Student: Which surface does this minibinder cover? The target is a RimJ/RimL family protein N-acetyltransferase from Kribbella.

Target sequence: MFRRFAVEPGLIGLDWGGFRDAQKAARDFEEDGFLADDHGKLMVDERGKAAGFVVWTAGSFDEITTYWEIGISLLPEFRGRGIGWRAQKMLTEYLFLHTPVQRIQAATHPENKAEQRSLEKAGFQLEGVIRACEFRAGEYRDGYLYSRLRTDPPVLTTPA

Starting binder: MEFKLTPFIPGGNAPPAEQIAELLLFIVEMEQKVKEGTFTERHKEKVRKAKARAEKMLRENKNLTEEQREQLRDVIRKADILLAQ

Backbone model:
Amino acid sequence: MFRRFAVEPGLIGLDWGGFRDAQKAARDFEEDGFLADDHGKLMVDERGKAAGFVVWTAGSFDEITTYWEIGISLLPEFRGRGIGWRAQKMLTEYLFLHTPVQRIQAATHPENKAEQRSLEKAGFQLEGVIRACEFRAGEYRDGYLYSRLRTDPPVLTTPA
Amino acid sequence: MEFKLTPFIPGGNAPPAEQIAELLLFIVEMEQKVKEGTFTERHKEKVRKAKARAEKMLRENKNLTEEQREQLRDVIRKADILLAQ
């Protein structure tokens, strides 16, 4: 499954059509907390302000081996401040700590240089191009696939 | 650490900051769809709902900060621009 996750908001709130289902989303959270078996969402909280969200969803290439696909959306005023890559790193480490997956991945647009750099700083490697994976504005567009493995070297945080 | 990842509480029980962030991110997404030429009537229906939610928050929540009130006014202003597309 391919998903568009970027510092630009492609799947903010995972579909605003859910306004009519706001009560359902609240019930789901209260029953399951933040860790559903196949998806989740966390708020990026900067000193009491909601800066954006991180999300993950399950995928599998062989029907039995789960990986996580992750995404991030930040409000414009919180972009370009190092929050993006640190949130991606924190989410990735959280998922490796609490779930047995070997692989976490994220896809972004070739033109989204900010998210590409953010993923690289968070320890993801460019794995390849998903050719013609999205139809948008009358054209098929490529996606860049990034991944990080549980067995990759840890990412060291260096304060600026 | 400048920030943390915290539980998401969707719907009417969420803190105002979380609800406002969702509305603002939604507006940014819709503005991008207009720029890309992929903004549809289905998207307009969602914009109407987002506007109504922002208006309801301004009417009913007496504990909003002035910054939060301005953010909700910004949602409404931008929603009106989007609906005129």

Tutor: It covers exposed strands and a neighboring helix. The binder's first strand pairs with target Met43 and Asp45, while its first helix lies across target Phe53 and Leu75. All structures and outcomes here are computed, with none confirmed by experiment.

Student: Each round alters the working design, the best binder so far. What about Phe3Tyr? Phe3 contacts target Val44, Glu46, Ile83, Arg86, Ala87 and Met90.

Tutor: It scores about level, so Phe3 stays. Tyrosine hydrogen-bonds to target Arg86 but leaves Val44, Ala87 and Met90 as the binder shifts, perhaps an even trade.

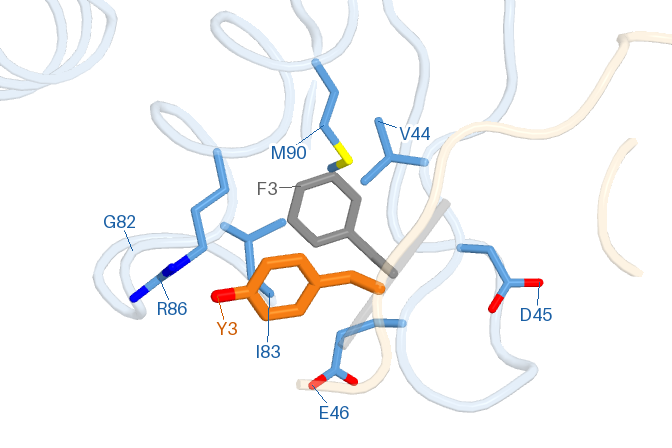
Phe3Tyr, with the old side chain gray, the new one orange and target residues blue, including Glu46, Ile83 and Arg86. These views use one predicted model apiece and draw its polar contacts as dashes; the description keeps to bonds found in a majority of the models.

Student: And Glu29Thr? Glu29 grazes target Ile12.

Tutor: The prediction is neutral, and Glu29 remains. Threonine finds no lasting partner, suggesting that the original contact matters little.

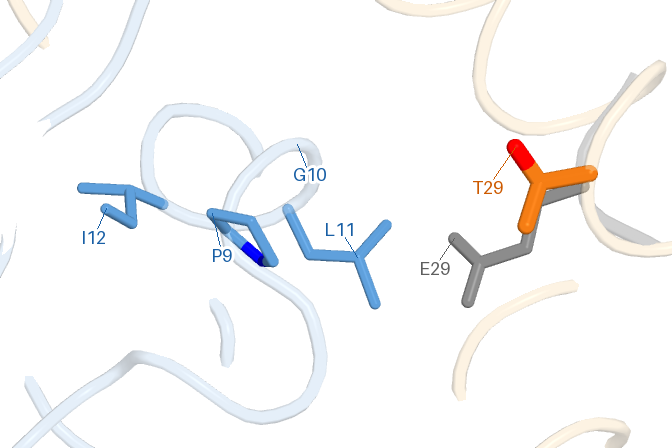
Glu29Thr near target Pro9, Leu11 and Ile12.

Student: Leu23 has no stable target contact. What does Leu23Ala do?

Tutor: It ties with the working design and is set aside. Alanine meets target Trp16 in a shifted pose, without evident benefit.

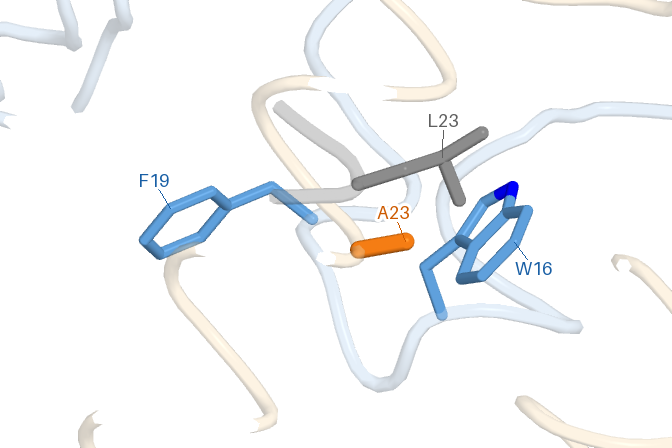
Leu23Ala with target Trp16 and Phe19.

Student: How about Phe26Glu + Ala50Tyr? Phe26 brushes target Trp16, and binder Ala50 has no regular partner.

Tutor: No real change is predicted, so neither is kept. The binder moves, but neither new side chain engages the target.

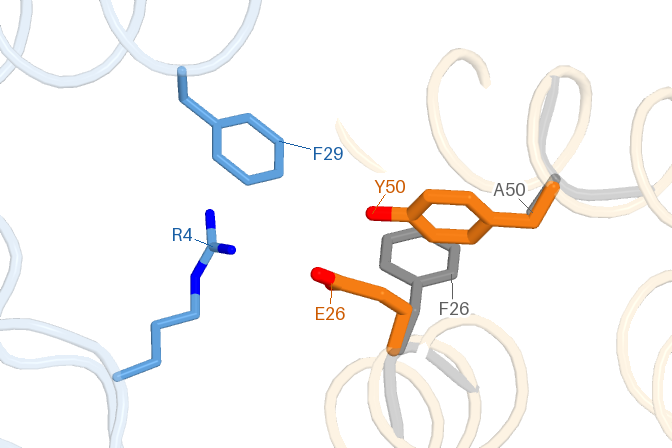
Phe26Glu + Ala50Tyr near target Arg4 and Phe29, with the old binder overlaid on the new pose.

Student: What if Glu29His replaces the glutamate grazing target Ile12?

Tutor: That scores about the same and is dropped. Histidine only skims target Glu8, and binder Glu36 loses its packing against target Arg136.

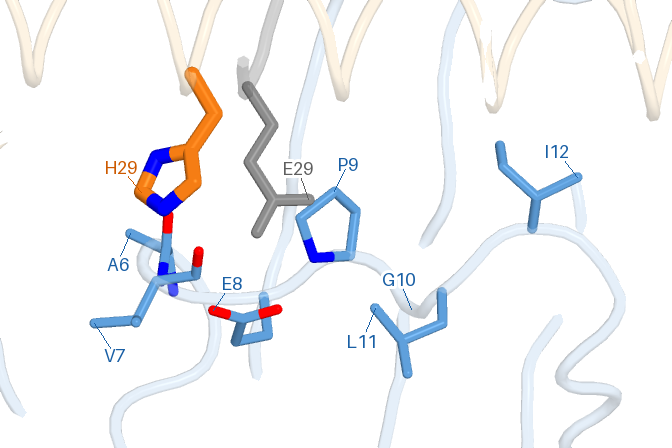
Glu29His beside target Glu8 and Ile12.

Student: Leu25 nestles among target Phe53, Ser73, Leu74 and Leu75. How does Leu25Trp fare?

Tutor: It is a predicted loss, so Leu25 stays. The binder cannot be placed reliably, leaving its contacts unknown. Tryptophan may be too bulky for this site.

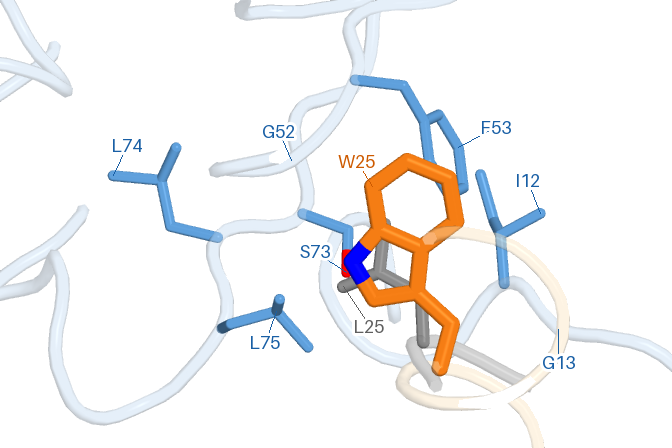
Leu25Trp with target Phe53, Ser73, Leu74 and Leu75.

Student: And Leu23Ile + Lys49Ile, where neither binder residue holds a target contact?

Tutor: The pair is computed to be neutral and is not adopted. Neither isoleucine settles against the target, which probably explains it.

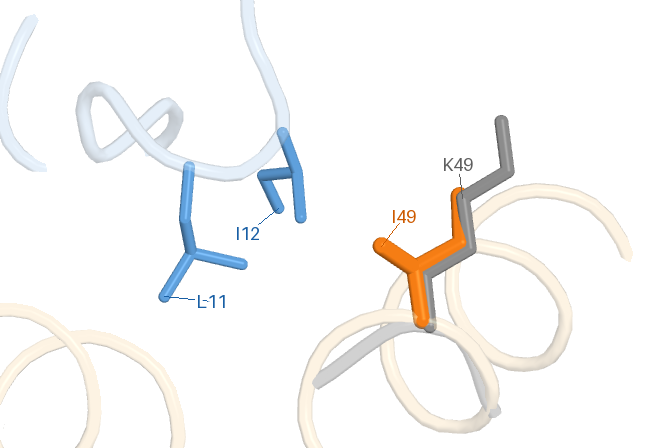
Lys49Ile near target Leu11 and Ile12, with the old binder overlaid on the new pose.

Student: What of Met1Ser + Glu29Gly? Met1 lacks a consistent partner, and Glu29 grazes target Ile12.

Tutor: It scores level, leaving the working design unchanged. Ser1 hydrogen-bonds to target Glu46 and makes a backbone hydrogen bond with Arg86, while Gly29 holds nothing. Binder Leu24 and Glu36 lose packing as the pose moves, possibly offsetting those bonds.

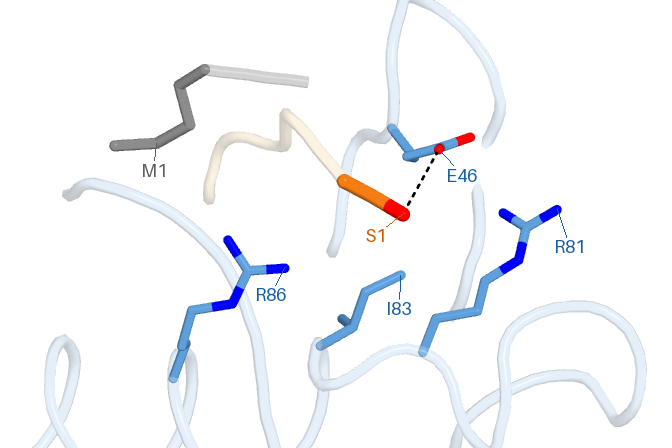
Met1Ser near target Glu46, Ile83 and Arg86, with the old binder overlaid on the new pose.

Student: Phe8, in the loop after the binder's strand, rests on target Lys41 and Phe53. What does Phe8Tyr bring?

Tutor: A predicted gain, and Tyr8 joins the working design. It keeps both partners and adds target Leu42 in an adjusted pose. Tyrosine preserves the ring, and its hydroxyl may suit the polar surroundings of the lysine.

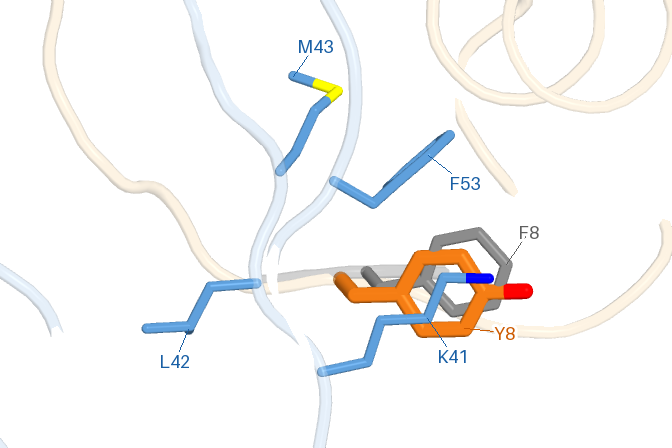
Phe8Tyr with target Lys41, Leu42 and Phe53.

Student: Met1 now brushes target Glu46 and Arg86. What about Met1Ser alone?

Tutor: The prediction hardly moves, so Met1 remains. Serine hydrogen-bonds to target Arg81 and meets Ile83. Binder Tyr8 loses target Leu42, so that contact may not explain the previous gain.

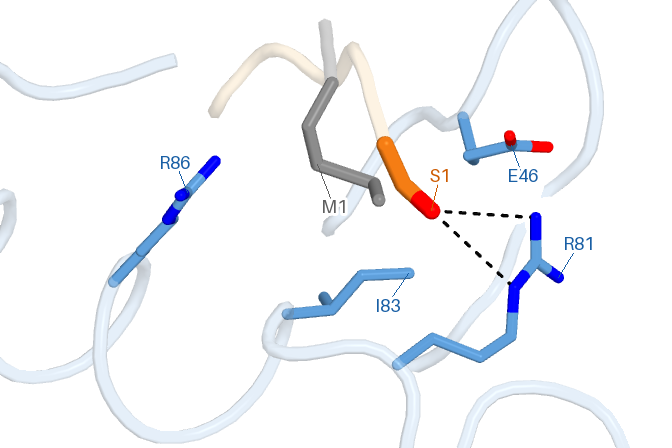
Met1Ser with target Glu46, Arg81, Ile83 and Arg86.

Student: Leu5, on the binder's strand, contacts target Leu42, Val44, Val54, Met90 and Leu91. And Leu5Ala?

Tutor: It scores below the working design and is discarded. Alanine just reaches target Leu42, and binder Phe3 slips from target Glu46, Ile83 and Arg86. A methyl group probably leaves this hydrophobic pocket underfilled.

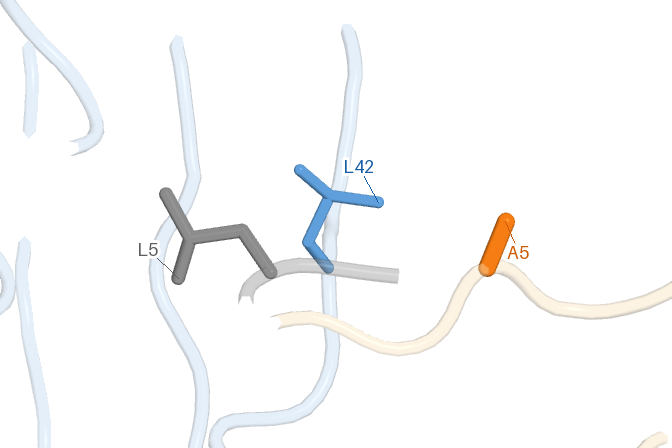
Leu5Ala near target Leu42, with the old binder overlaid on the new pose.

Student: What does Phe3Asp do? Phe3 still lies between the target's Val44 strand and Ile83 helix.

Tutor: It is expected to reduce affinity sharply and is not kept. Aspartate holds no contact, and binder Thr6 loses its backbone hydrogen bond to target Met43. A charge likely suits this largely nonpolar pocket poorly, unsettling the strand pairing.

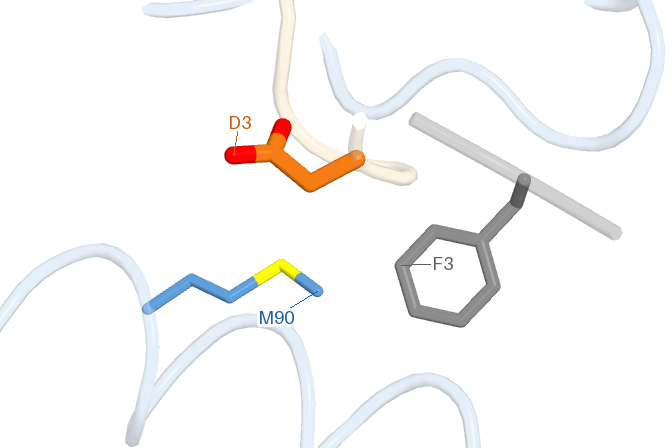
Phe3Asp near target Met90, with the old binder overlaid on the new pose.

Student: And Phe3Met, replacing the same ring in that pocket?

Tutor: This substitution is computed to be favorable and is carried forward. Methionine retains target Val44, Glu46, Ile83, Arg86, Ala87 and Met90, so the contacts alone do not explain it. Its flexible chain may fit more comfortably.

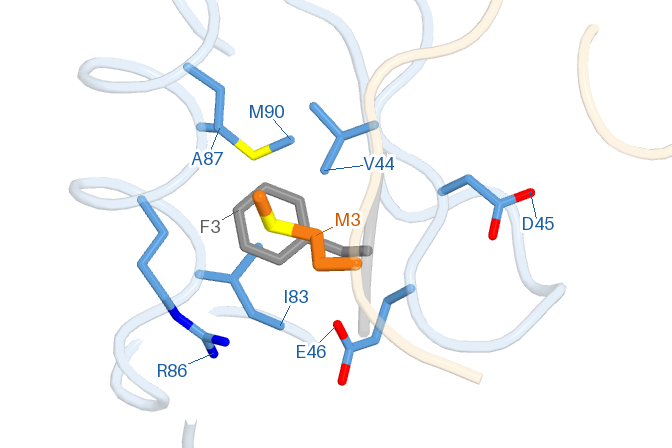
Phe3Met among target Val44, Ile83, Arg86, Ala87 and Met90.

Student: Arg42, in the binder's second helix, has no lasting target contact. What happens with Arg42Gly?

Tutor: It scores much the same, and Arg42 stays. The pose moves, but glycine is likewise uninvolved.

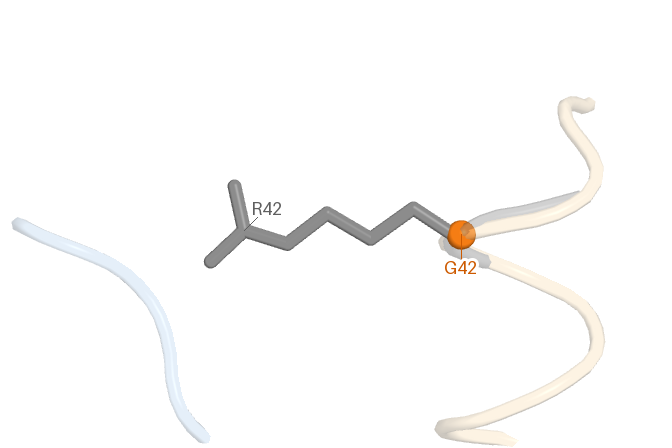
Arg42Gly, with the old binder overlaid on the new pose and no target residue near enough to draw.

Student: How about Glu18Gln + Ala21Leu in the first helix? Glu18 contacts target Met43, while Ala21 now only skims target Ala50 and Leu75.

Tutor: Together they are expected to enhance affinity, and both are kept. Gln18 adds target Phe53, and Leu21 sits against target Ala50, Gly52, Phe53 and Leu75, although binder Glu22 loses its salt bridge to target Lys41. Leucine plausibly fills spare hydrophobic space, but neither substitution can be credited separately.

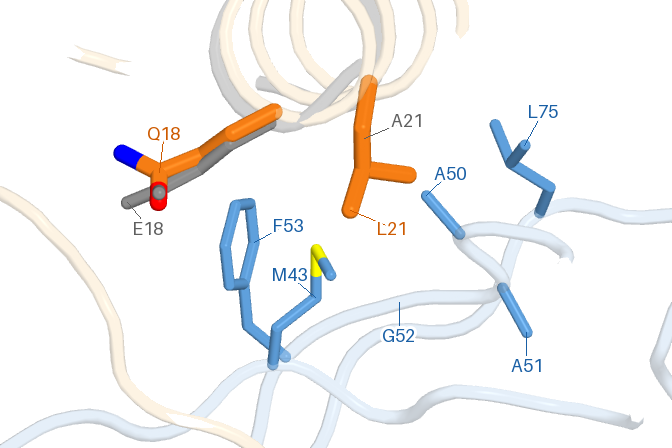
Glu18Gln + Ala21Leu with target Met43, Ala50, Phe53 and Leu75.

Student: Here Met1 lightly touches target Arg47. What does Met1Ser do in this setting?

Tutor: It is predicted to make little difference and is left out. Serine merely grazes target Arg86, and binder Met3 and Lys4 shed some packing.

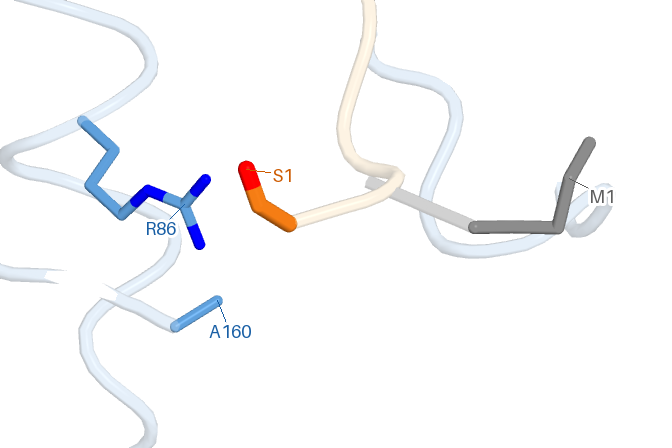
Met1Ser near target Arg86 and Ala160, with the old binder overlaid on the new pose.

Student: And Leu5Val? Leu5 has its earlier partners plus target Ala87.

Tutor: That is computed to be unfavorable, so Leu5 remains. Valine retains only target Leu42 and Met90. Like alanine, it seems too short for the pocket.

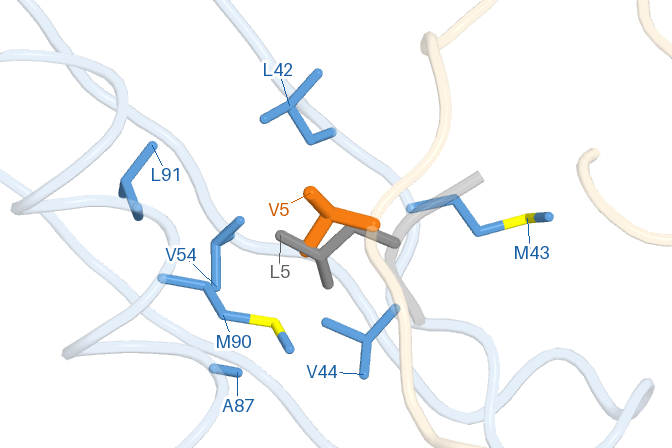
Leu5Val among target Leu42, Val44, Val54, Met90 and Leu91.

Student: Leu24, in the binder's first helix, leans on target Leu75. How does Leu24Ile fare?

Tutor: It scores far below the working design, so Leu24 stays. Isoleucine still meets target Leu75, but the pose moves and binder Leu25 loses target Leu74. Those contacts hardly explain so large a loss; branching next to the backbone may disturb how the helix sits.

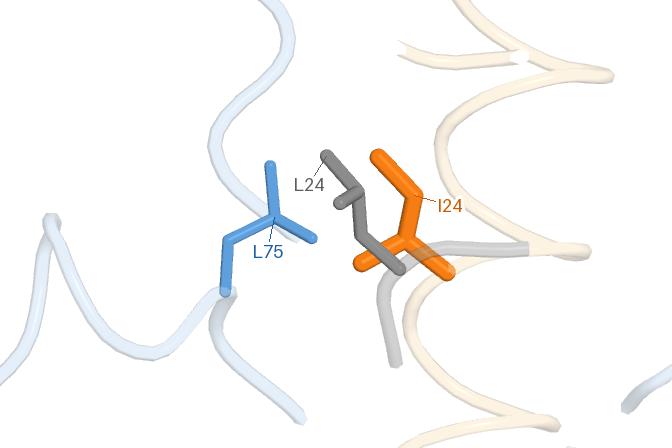
Leu24Ile beside target Leu75.

Student: Which design ranks highest overall?

Tutor: The one with Phe3Met + Phe8Tyr + Glu18Gln + Ala21Leu. It scores far above the start, and its interface is predicted with confidence.

Its sequence: MEMKLTPYIPGGNAPPAQQILELLLFIVEMEQKVKEGTFTERHKEKVRKAKARAEKMLRENKNLTEEQREQLRDVIRKADILLAQ

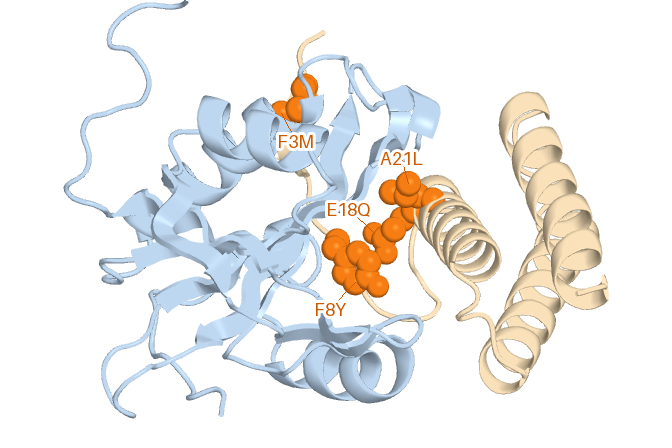
The final complex, with the target pale blue, the binder pale orange and side chains differing from the start as orange spheres.

Student: So what does this target want from a binder?

Tutor: The predictions favor a strand paired with target Met43 and Asp45, carrying methionine at position 3 and leucine at 5 to fill the hydrophobic space around target Val44 and Met90. They prefer tyrosine at binder position 8. On the binder's helix, they favor Gln18 together with Leu21, plus Leu24 and Leu25, covering target Phe53 and Leu75.

They disfavor aspartate at 3, shorter side chains at 5, isoleucine at 24 and tryptophan at 25. The substitutions tried at peripheral binder positions such as 1, 23 and 29 make little predicted difference, even when they add hydrogen bonds.